# Tuning a nanobody against LptC

The target is the LPS export ABC transporter periplasmic protein LptC from a Chlamydiia bacterium, or possibly one domain of it.

Target sequence: MIALIWVATLFARFDSHQLQRIAPAGKRIEIEDHSIWYIAPHSRSRIQDWKKGDTLQIYPNLDSFSNSSFPYYIKNKRKPLTPVASNLQLGPEKASTNAIWINQVHVANQQITLQNGQDKITHWQVEPKDKEFLKTWKPTQGIVIGNNKGLLSWWYSSCEYILINVNRGEWIRVQPLQN

Starting nanobody, numbered sequentially along the chain: QVQLVESGGGLVQPGGSLRLSCAASGSIDSFFVLGWYRQAPGKQRELVAHIASLGSTDYADSVKGRFTISRDNAKNTVYLQMNSLKPEDTAVYYCNEADVFNNRMRDGPPDDDQSWGQGTQVTVSS

Co-folded model of the target and the binder:
Amino acid sequence: MIALIWVATLFARFDSHQLQRIAPAGKRIEIEDHSIWYIAPHSRSRIQDWKKGDTLQIYPNLDSFSNSSFPYYIKNKRKPLTPVASNLQLGPEKASTNAIWINQVHVANQQITLQNGQDKITHWQVEPKDKEFLKTWKPTQGIVIGNNKGLLSWWYSSCEYILINVNRGEWIRVQPLQN
Amino acid sequence: QVQLVESGGGLVQPGGSLRLSCAASGSIDSFFVLGWYRQAPGKQRELVAHIASLGSTDYADSVKGRFTISRDNAKNTVYLQMNSLKPEDTAVYYCNEADVFNNRMRDGPPDDDQSWGQGTQVTVSS
Repeated sequence: MIALIWVATLFARFDSHQLQRIAPAGKRIEIEDHSIWYIAPHSRSRIQDWKKGDTLQIYPNLDSFSNSSFPYYIKNKRKPLTPVASNLQLGPEKASTNAIWINQVHVANQQITLQNGQDKITHWQVEPKDKEFLKTWKPTQGIVIGNNKGLLSWWYSSCEYILINVNRGEWIRVQPLQN
Repeated sequence: QVQLVESGGGLVQPGGSLRLSCAASGSIDSFFVLGWYRQAPGKQRELVAHIASLGSTDYADSVKGRFTISRDNAKNTVYLQMNSLKPEDTAVYYCNEADVFNNRMRDGPPDDDQSWGQGTQVTVSS
């Protein structure tokens, strides 16, 4: 009993999102932080049976033929074999308790801190290869946390997560600094 | 299908003010992001302001500081308060769902099957 509870807390995920709404014709979805995601036309039939509260993960589209228009995949954990291609339209609304934004950027240490709507601060180590992004990332810019998944991603970085900067249209690889 | 009806336009002198209204036939929560567009004669329709469901706003540079978008969920209405009006603000104004990417406003048609109302004419002339 105790060991099972402890293992569950060790596997808590920063990149777990909840579906809030689906727009007519499946053109857009909203997640728990009120960010809005445009859905590629060919993917829209796949979301017809998605439901409010479904758990979603967001990860990079590494296919260079399509990622300029649709830089992110969204996977529904209830329907994991049919991810949808997407692009960010609008970032989180800061009035939401689930919204996340940059608190501080520490370029010299390659670290970044994030704040949510409940004043909770989280600390992150940035992948060394992504450090140049930190020179233009600034406090108050909106963040959506995604998964560092995709072809060969594990061979280039041990980071589990990405931070999607909604104001820059960029993402960096990160790992949480646990206590 | 929720419809949007624009009103509040008119003729005003430079430096004047107008308040536009966009009344929805149902809940404006059926739209994710609402915005005001304008179209001057011979020009493409452009997004000038948008507002998200919890009240986050943004503006085109040409109107920033002069225009204020707001929403009243109880009345299912979105407003555009236009102050310090200039002749170049002369256009037909429309409200619709806003086409924004990476928090950035974009010109041009976001979607070919987007339905447009009749709009409301704003004329700024001495």

All structures and binding effects here are computed, not measured.

## CDR3 and CDR1

The first candidate carries N102→D in the nanobody's CDR3. N102 forms backbone hydrogen bonds with target L88 and Q89 and rests against G169. Predicted binding is far worse than for the starting design, which remains the current lead. D102 keeps the Q89 bond and touches V166, but loses the L88 bond, while neighboring N103 loses its own bond to Q89. The charged side chain probably unsettles the backbone pairing.

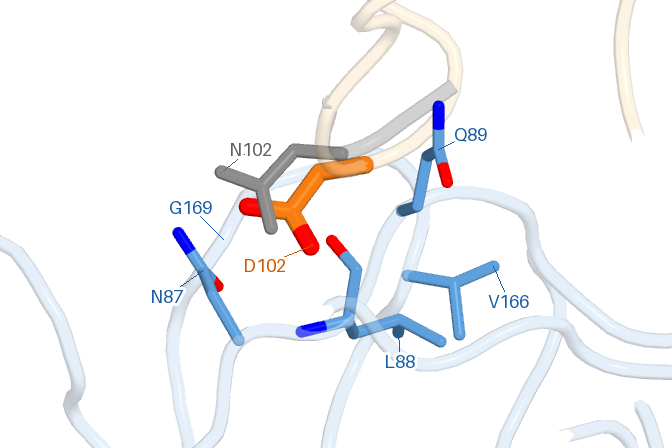
N102→D near target L88, Q89, V166 and G169, with the old side chain gray, the new one orange and target residues blue. Dashes in these pictures mark polar contacts in a single prediction; the description keeps to bonds found in a majority of the models.

Next come S30→D, F32→Y, G55→R and R104→K together. S30 has no stable contact, F32 nestles among target R21, I22, A23, R28, I29, E30 and I36, G55 hydrogen-bonds through its backbone to E93, and R104 grazes N167 and R168. With these mutations, the modelled complex weakens. K104 bonds to N167's backbone, but D30, Y32 and R55 only brush R21, P24 and E93, respectively. Losing F32's packing is a plausible cause, though it isn't tested alone.

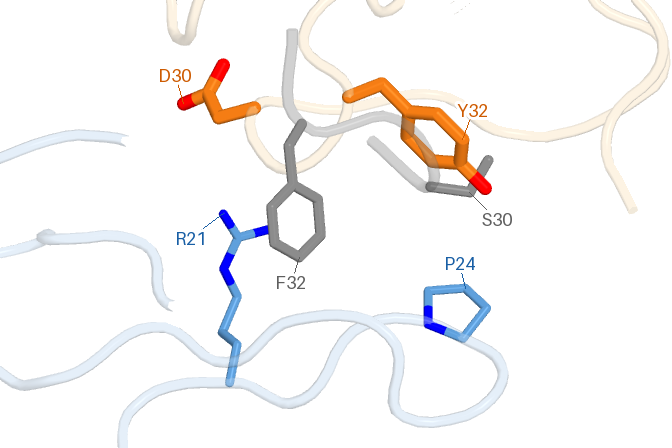
F32→Y and S30→D near target R21 and P24, with the old binder laid onto the new pose.

V33→I enlarges a CDR1 side chain that touches target L90. Relative to the current lead, it is predicted to bind better, and it is carried forward. I33 keeps L90 and also reaches I36 and Q89, so the extra carbon likely fills a mostly hydrophobic gap.

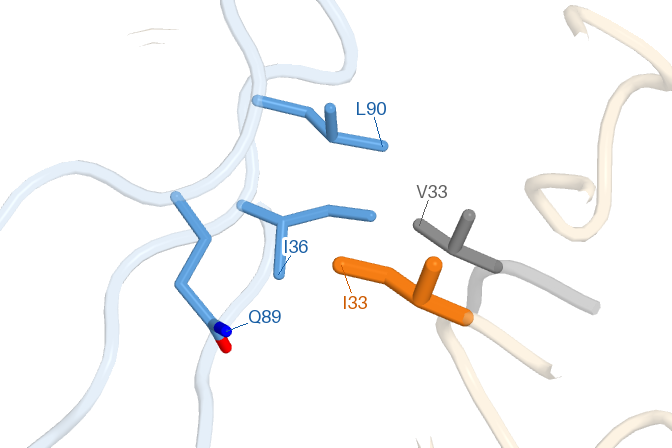
V33→I beside target I36, Q89 and L90.

S30→V changes a serine that, in the current lead, lies against target P24. On this prediction, the mutation makes binding stronger, and it too is kept. V30 touches the same proline, perhaps covering its nonpolar ring more fully.

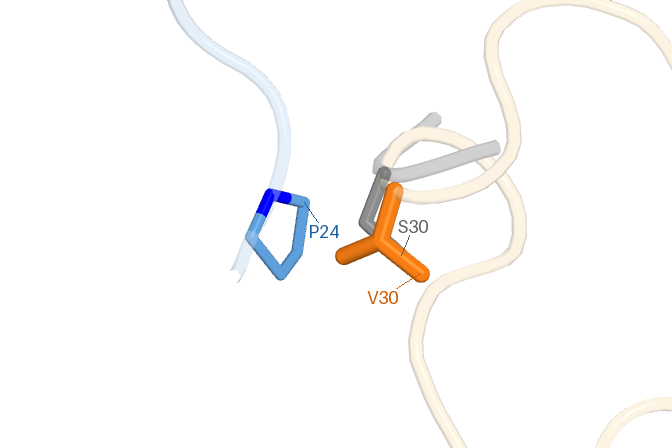
S30→V beside target P24.

V30→T swaps one methyl of that P24-facing valine for a hydroxyl. Predicted binding is about equal, and the current lead keeps valine. T30 also sits against P24, which suggests that a small branched shape matters more here than being entirely nonpolar.

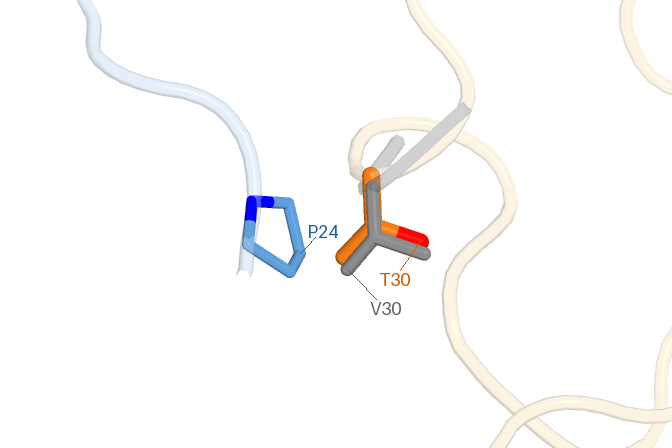
V30→T beside target P24.

## Across the three loops

The next candidate combines H50→M, L54→Y, E97→W and N102→L. H50 skims target L90, L54 leans on H34, E97 forms salt bridges with K27 and R28, and N102 pairs with L88 and Q89. The computed complex weakens sharply, and no reliable binding pose emerges. The set removes an acid from a basic patch and alters position 102, but the blame can't be divided.

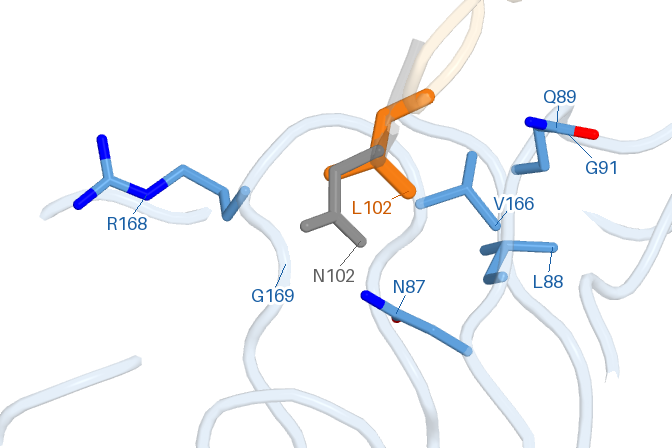
N102→L near target L88, Q89, V166 and G169.

N102→R puts a long, positive side chain on the residue paired with target L88 and Q89. It is expected to bind far worse than the current lead. R102 keeps the Q89 bond and the G169 contact but, like aspartate, loses the L88 bond. Since opposite charges share this defect, the cause may be local geometry more than the sign of the charge.

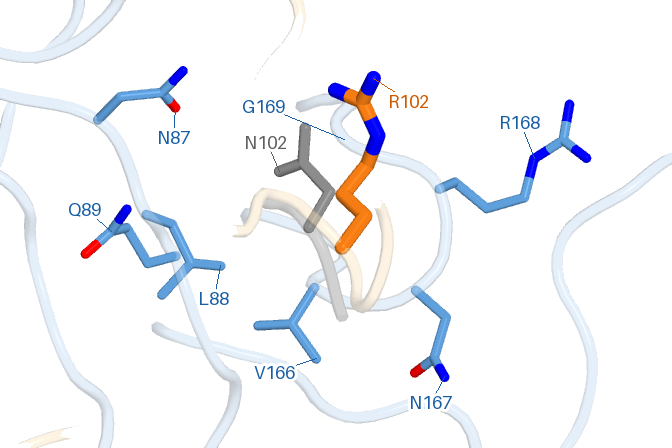
N102→R near target L88, Q89, R168 and G169.

V30→I, F32→Y, F101→V and N103→T arrive together. V30 touches target P24, F32 fills its site around I22 and I29, and F101 contacts Y38, N87 and Q89. N103 bonds to the backbones of Q89 and G91 and touches V166. On this prediction, binding becomes much weaker, with no dependable pose to inspect. Both candidates containing Y32 fare poorly, hinting that its hydroxyl is unwelcome, though other mutations accompany it each time.

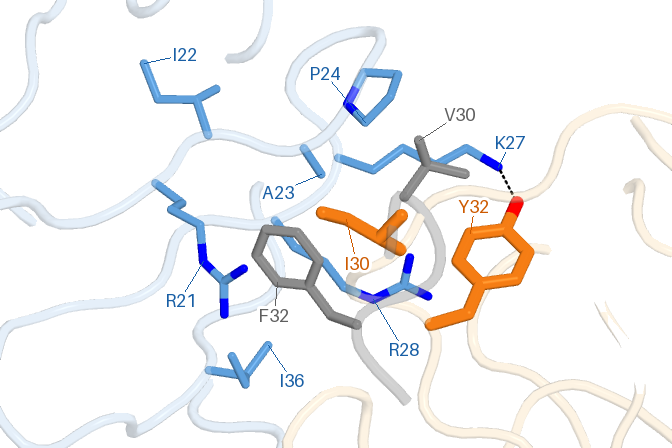
F32→Y and V30→I near target R21, I22, P24 and I36.

F32→W, E97→W, A98→Y and F101→W install large aromatics. F32 and F101 hold the sites just described, E97 pairs with target K27 and R28, and A98 lightly touches R28 and Q89. Predicted binding falls far below the current lead's, and the nanobody has no convincing placement. Crowding and the lost salt bridges are both possible reasons.

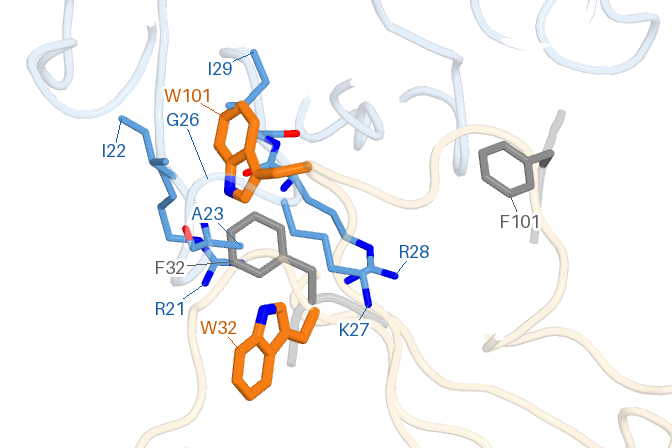
F32→W and F101→W near target R21, I22, R28 and I29, with the variant laid onto the earlier pose.

## CDR2 and the L88–L90 strand

S56→I replaces a CDR2 serine that hydrogen-bonds to target E93. Owing to this mutation, the modelled complex weakens greatly. I56 touches E93 but cannot offer it a hydroxyl, and the nanobody's V100 loses contact with L90. A greasy side chain is probably a poor partner for this carboxylate.

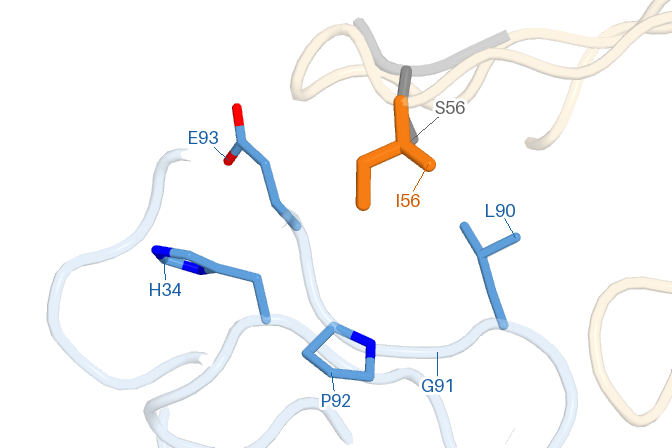
S56→I near target H34, L90 and E93.

N102→S shortens the residue bonded to target L88 and Q89 while keeping it neutral and polar. Relative to the current lead, it is predicted to bind far worse. S102 keeps the Q89 bond and gains one to V166's backbone, and the nanobody's D99 picks up a salt bridge to R28. However, the L88 bond becomes a simple contact, and N103 loses its bonds to Q89 and G91. All three single replacements lose the L88 bond, suggesting that asparagine holds the loop in the shape needed for pairing.

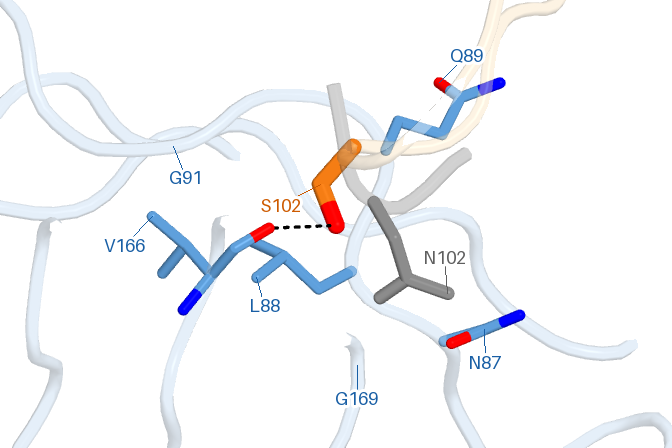
N102→S near target L88, Q89, G91 and V166.

Another candidate has I33→V, L34→M, V100→A and F101→T. I33 touches target I36, Q89 and L90, while the nanobody's L34 has no lasting contact. V100 bonds to Q89 and rests on L90, and F101 covers Y38, N87 and Q89. On this prediction, binding is much weaker. A100 keeps valine's contacts, M34 makes none, and the nanobody's D111 gains a salt bridge to K27. But V33 reaches only L90, undoing an earlier gain, and T101 merely skims N87, L88 and Q89. Thinner packing along the strand is the likely cost.

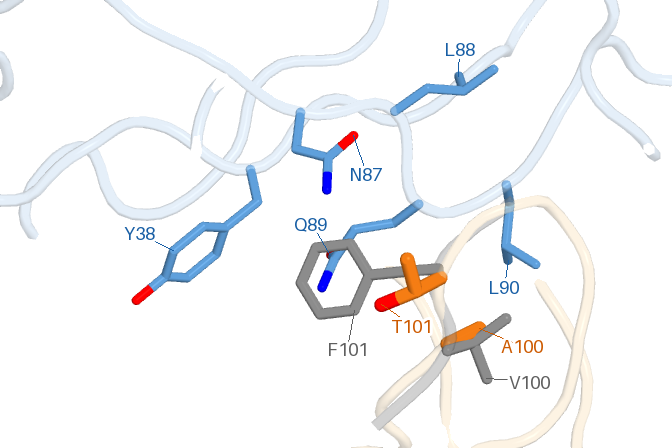
F101→T and V100→A near target Y38, N87, Q89 and L90.

A52→M lengthens a CDR2 residue that just brushes target I36 and L90. Computed binding is far worse than the current lead's. M52 and N103 now both press on L90, and the nanobody's D111 gains a salt bridge to K27. These added contacts don't explain the drop, though methionine may be too large for the space.

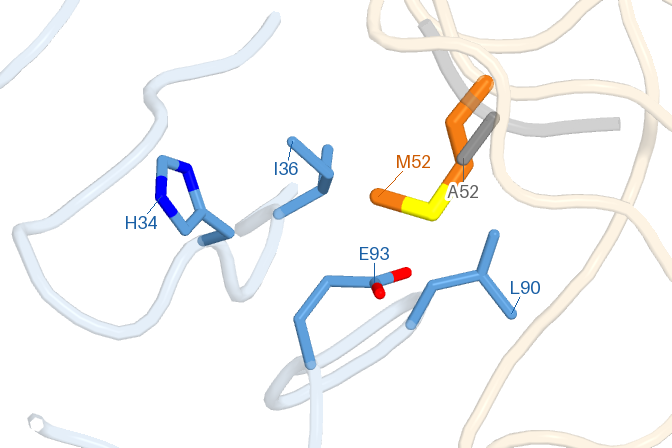
A52→M near target H34, I36, L90 and E93.

## CDR3 around target Y38

F101→I, R104→K, P110→L and D112→A all lie in CDR3. F101 touches target Y38, N87 and Q89, and R104 bonds to N167's backbone while sitting near the like-charged R168. P110 and D112 have no regular partners. With these mutations, the modelled complex strengthens, and all four join the current lead.

I101 keeps N87 and Q89 but gives up Y38. L110 now lies against Y38 and Q89 and hydrogen-bonds to Y38 through its backbone. K104 only grazes N167, and A112 makes no contact. The nanobody's D111 gains a salt bridge to R28 as E97 loses its bridge to K27. Replacing rigid proline may let the loop settle onto Y38, but no mutation can be credited alone.

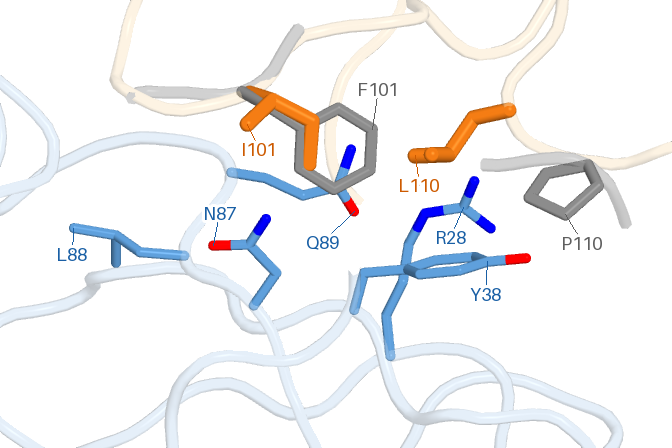
F101→I and P110→L near target R28, Y38, N87 and Q89.

I33→Y, N103→Y, L110→R and D111→E follow. I33 contacts target I36, Q89 and L90, N103 holds Q89, G91 and V166, and L110 covers Y38 and Q89. D111 forms a salt bridge with R28 and a hydrogen bond with Y38. This candidate is expected to bind far worse than the current lead, and its pose is uncertain. Bulky rings at the strand or a positive charge near R28 could be responsible.

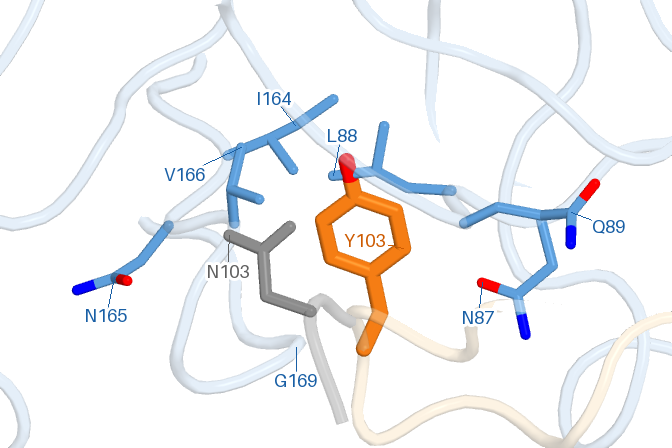
N103→Y near target L88, Q89, V166 and G169, with the variant laid onto the earlier pose.

A52→M, L54→Q, N103→T and L110→I span two loops. A52 brushes target L90 and E93, L54 rests on H34 and E93, and N103 and L110 hold the sites just described. On this prediction, binding is much weaker, again without a trustworthy pose. A52→M is costly alone in an earlier lead, so this result says little about the other three.

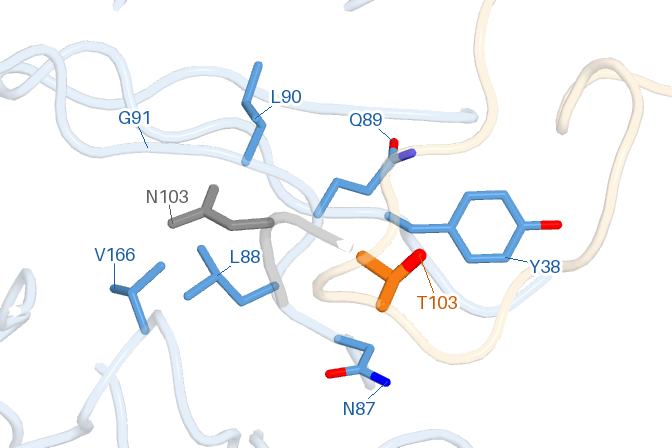
N103→T near target Q89, G91 and V166, with the variant laid onto the earlier pose.

D111→E, by itself, lengthens the acid that engages target R28 and Y38. Predicted binding is about the same, so the current lead keeps aspartate. E111 retains the Y38 bond, touches K27 and trades the R28 salt bridge for one with R44, while L110 loses contact with Q89. The gains and losses seem to cancel.

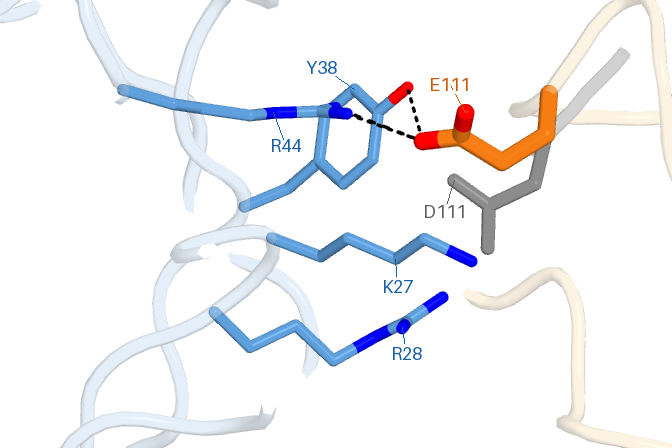
D111→E near target K27, R28, Y38 and R44.

## The whole interface

The best design carries S30→V, V33→I, F101→I, R104→K, P110→L and D112→A. It is predicted to bind far better than the start, with a confidently modelled interface.

Final nanobody: QVQLVESGGGLVQPGGSLRLSCAASGSIDVFFILGWYRQAPGKQRELVAHIASLGSTDYADSVKGRFTISRDNAKNTVYLQMNSLKPEDTAVYYCNEADVINNKMRDGPLDADQSWGQGTQVTVSS

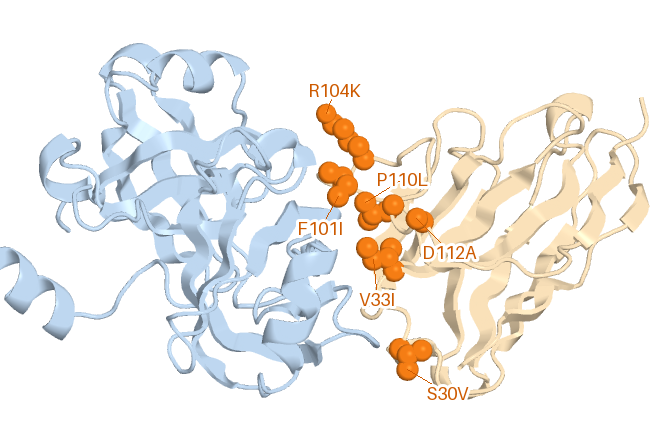
The final complex, with the target pale blue, the nanobody pale orange and the mutated side chains as orange spheres.

The predictions favor a nanobody that pairs its CDR3 backbone with target L88 and Q89. Asparagine is clearly preferred at 102, and N103 is worth preserving, although it is never changed alone.

Around that pairing, they favor well-fitted hydrophobic side chains: F32 in the site around target I22 and I29, I33 against I36 and L90, and a small branched valine or threonine at 30 against P24. I101 and L110, favored as part of a group, cover target N87, Q89 and Y38.

The target's charged residues appear to want polar partners: the nanobody's S56 for E93, and its acids at 97, 111 and 113 for K27 and R28, with glutamate also tolerated at 111. The predictions argue against replacing N102, putting a long side chain at 52, making 56 greasy, or adding several large aromatics at once.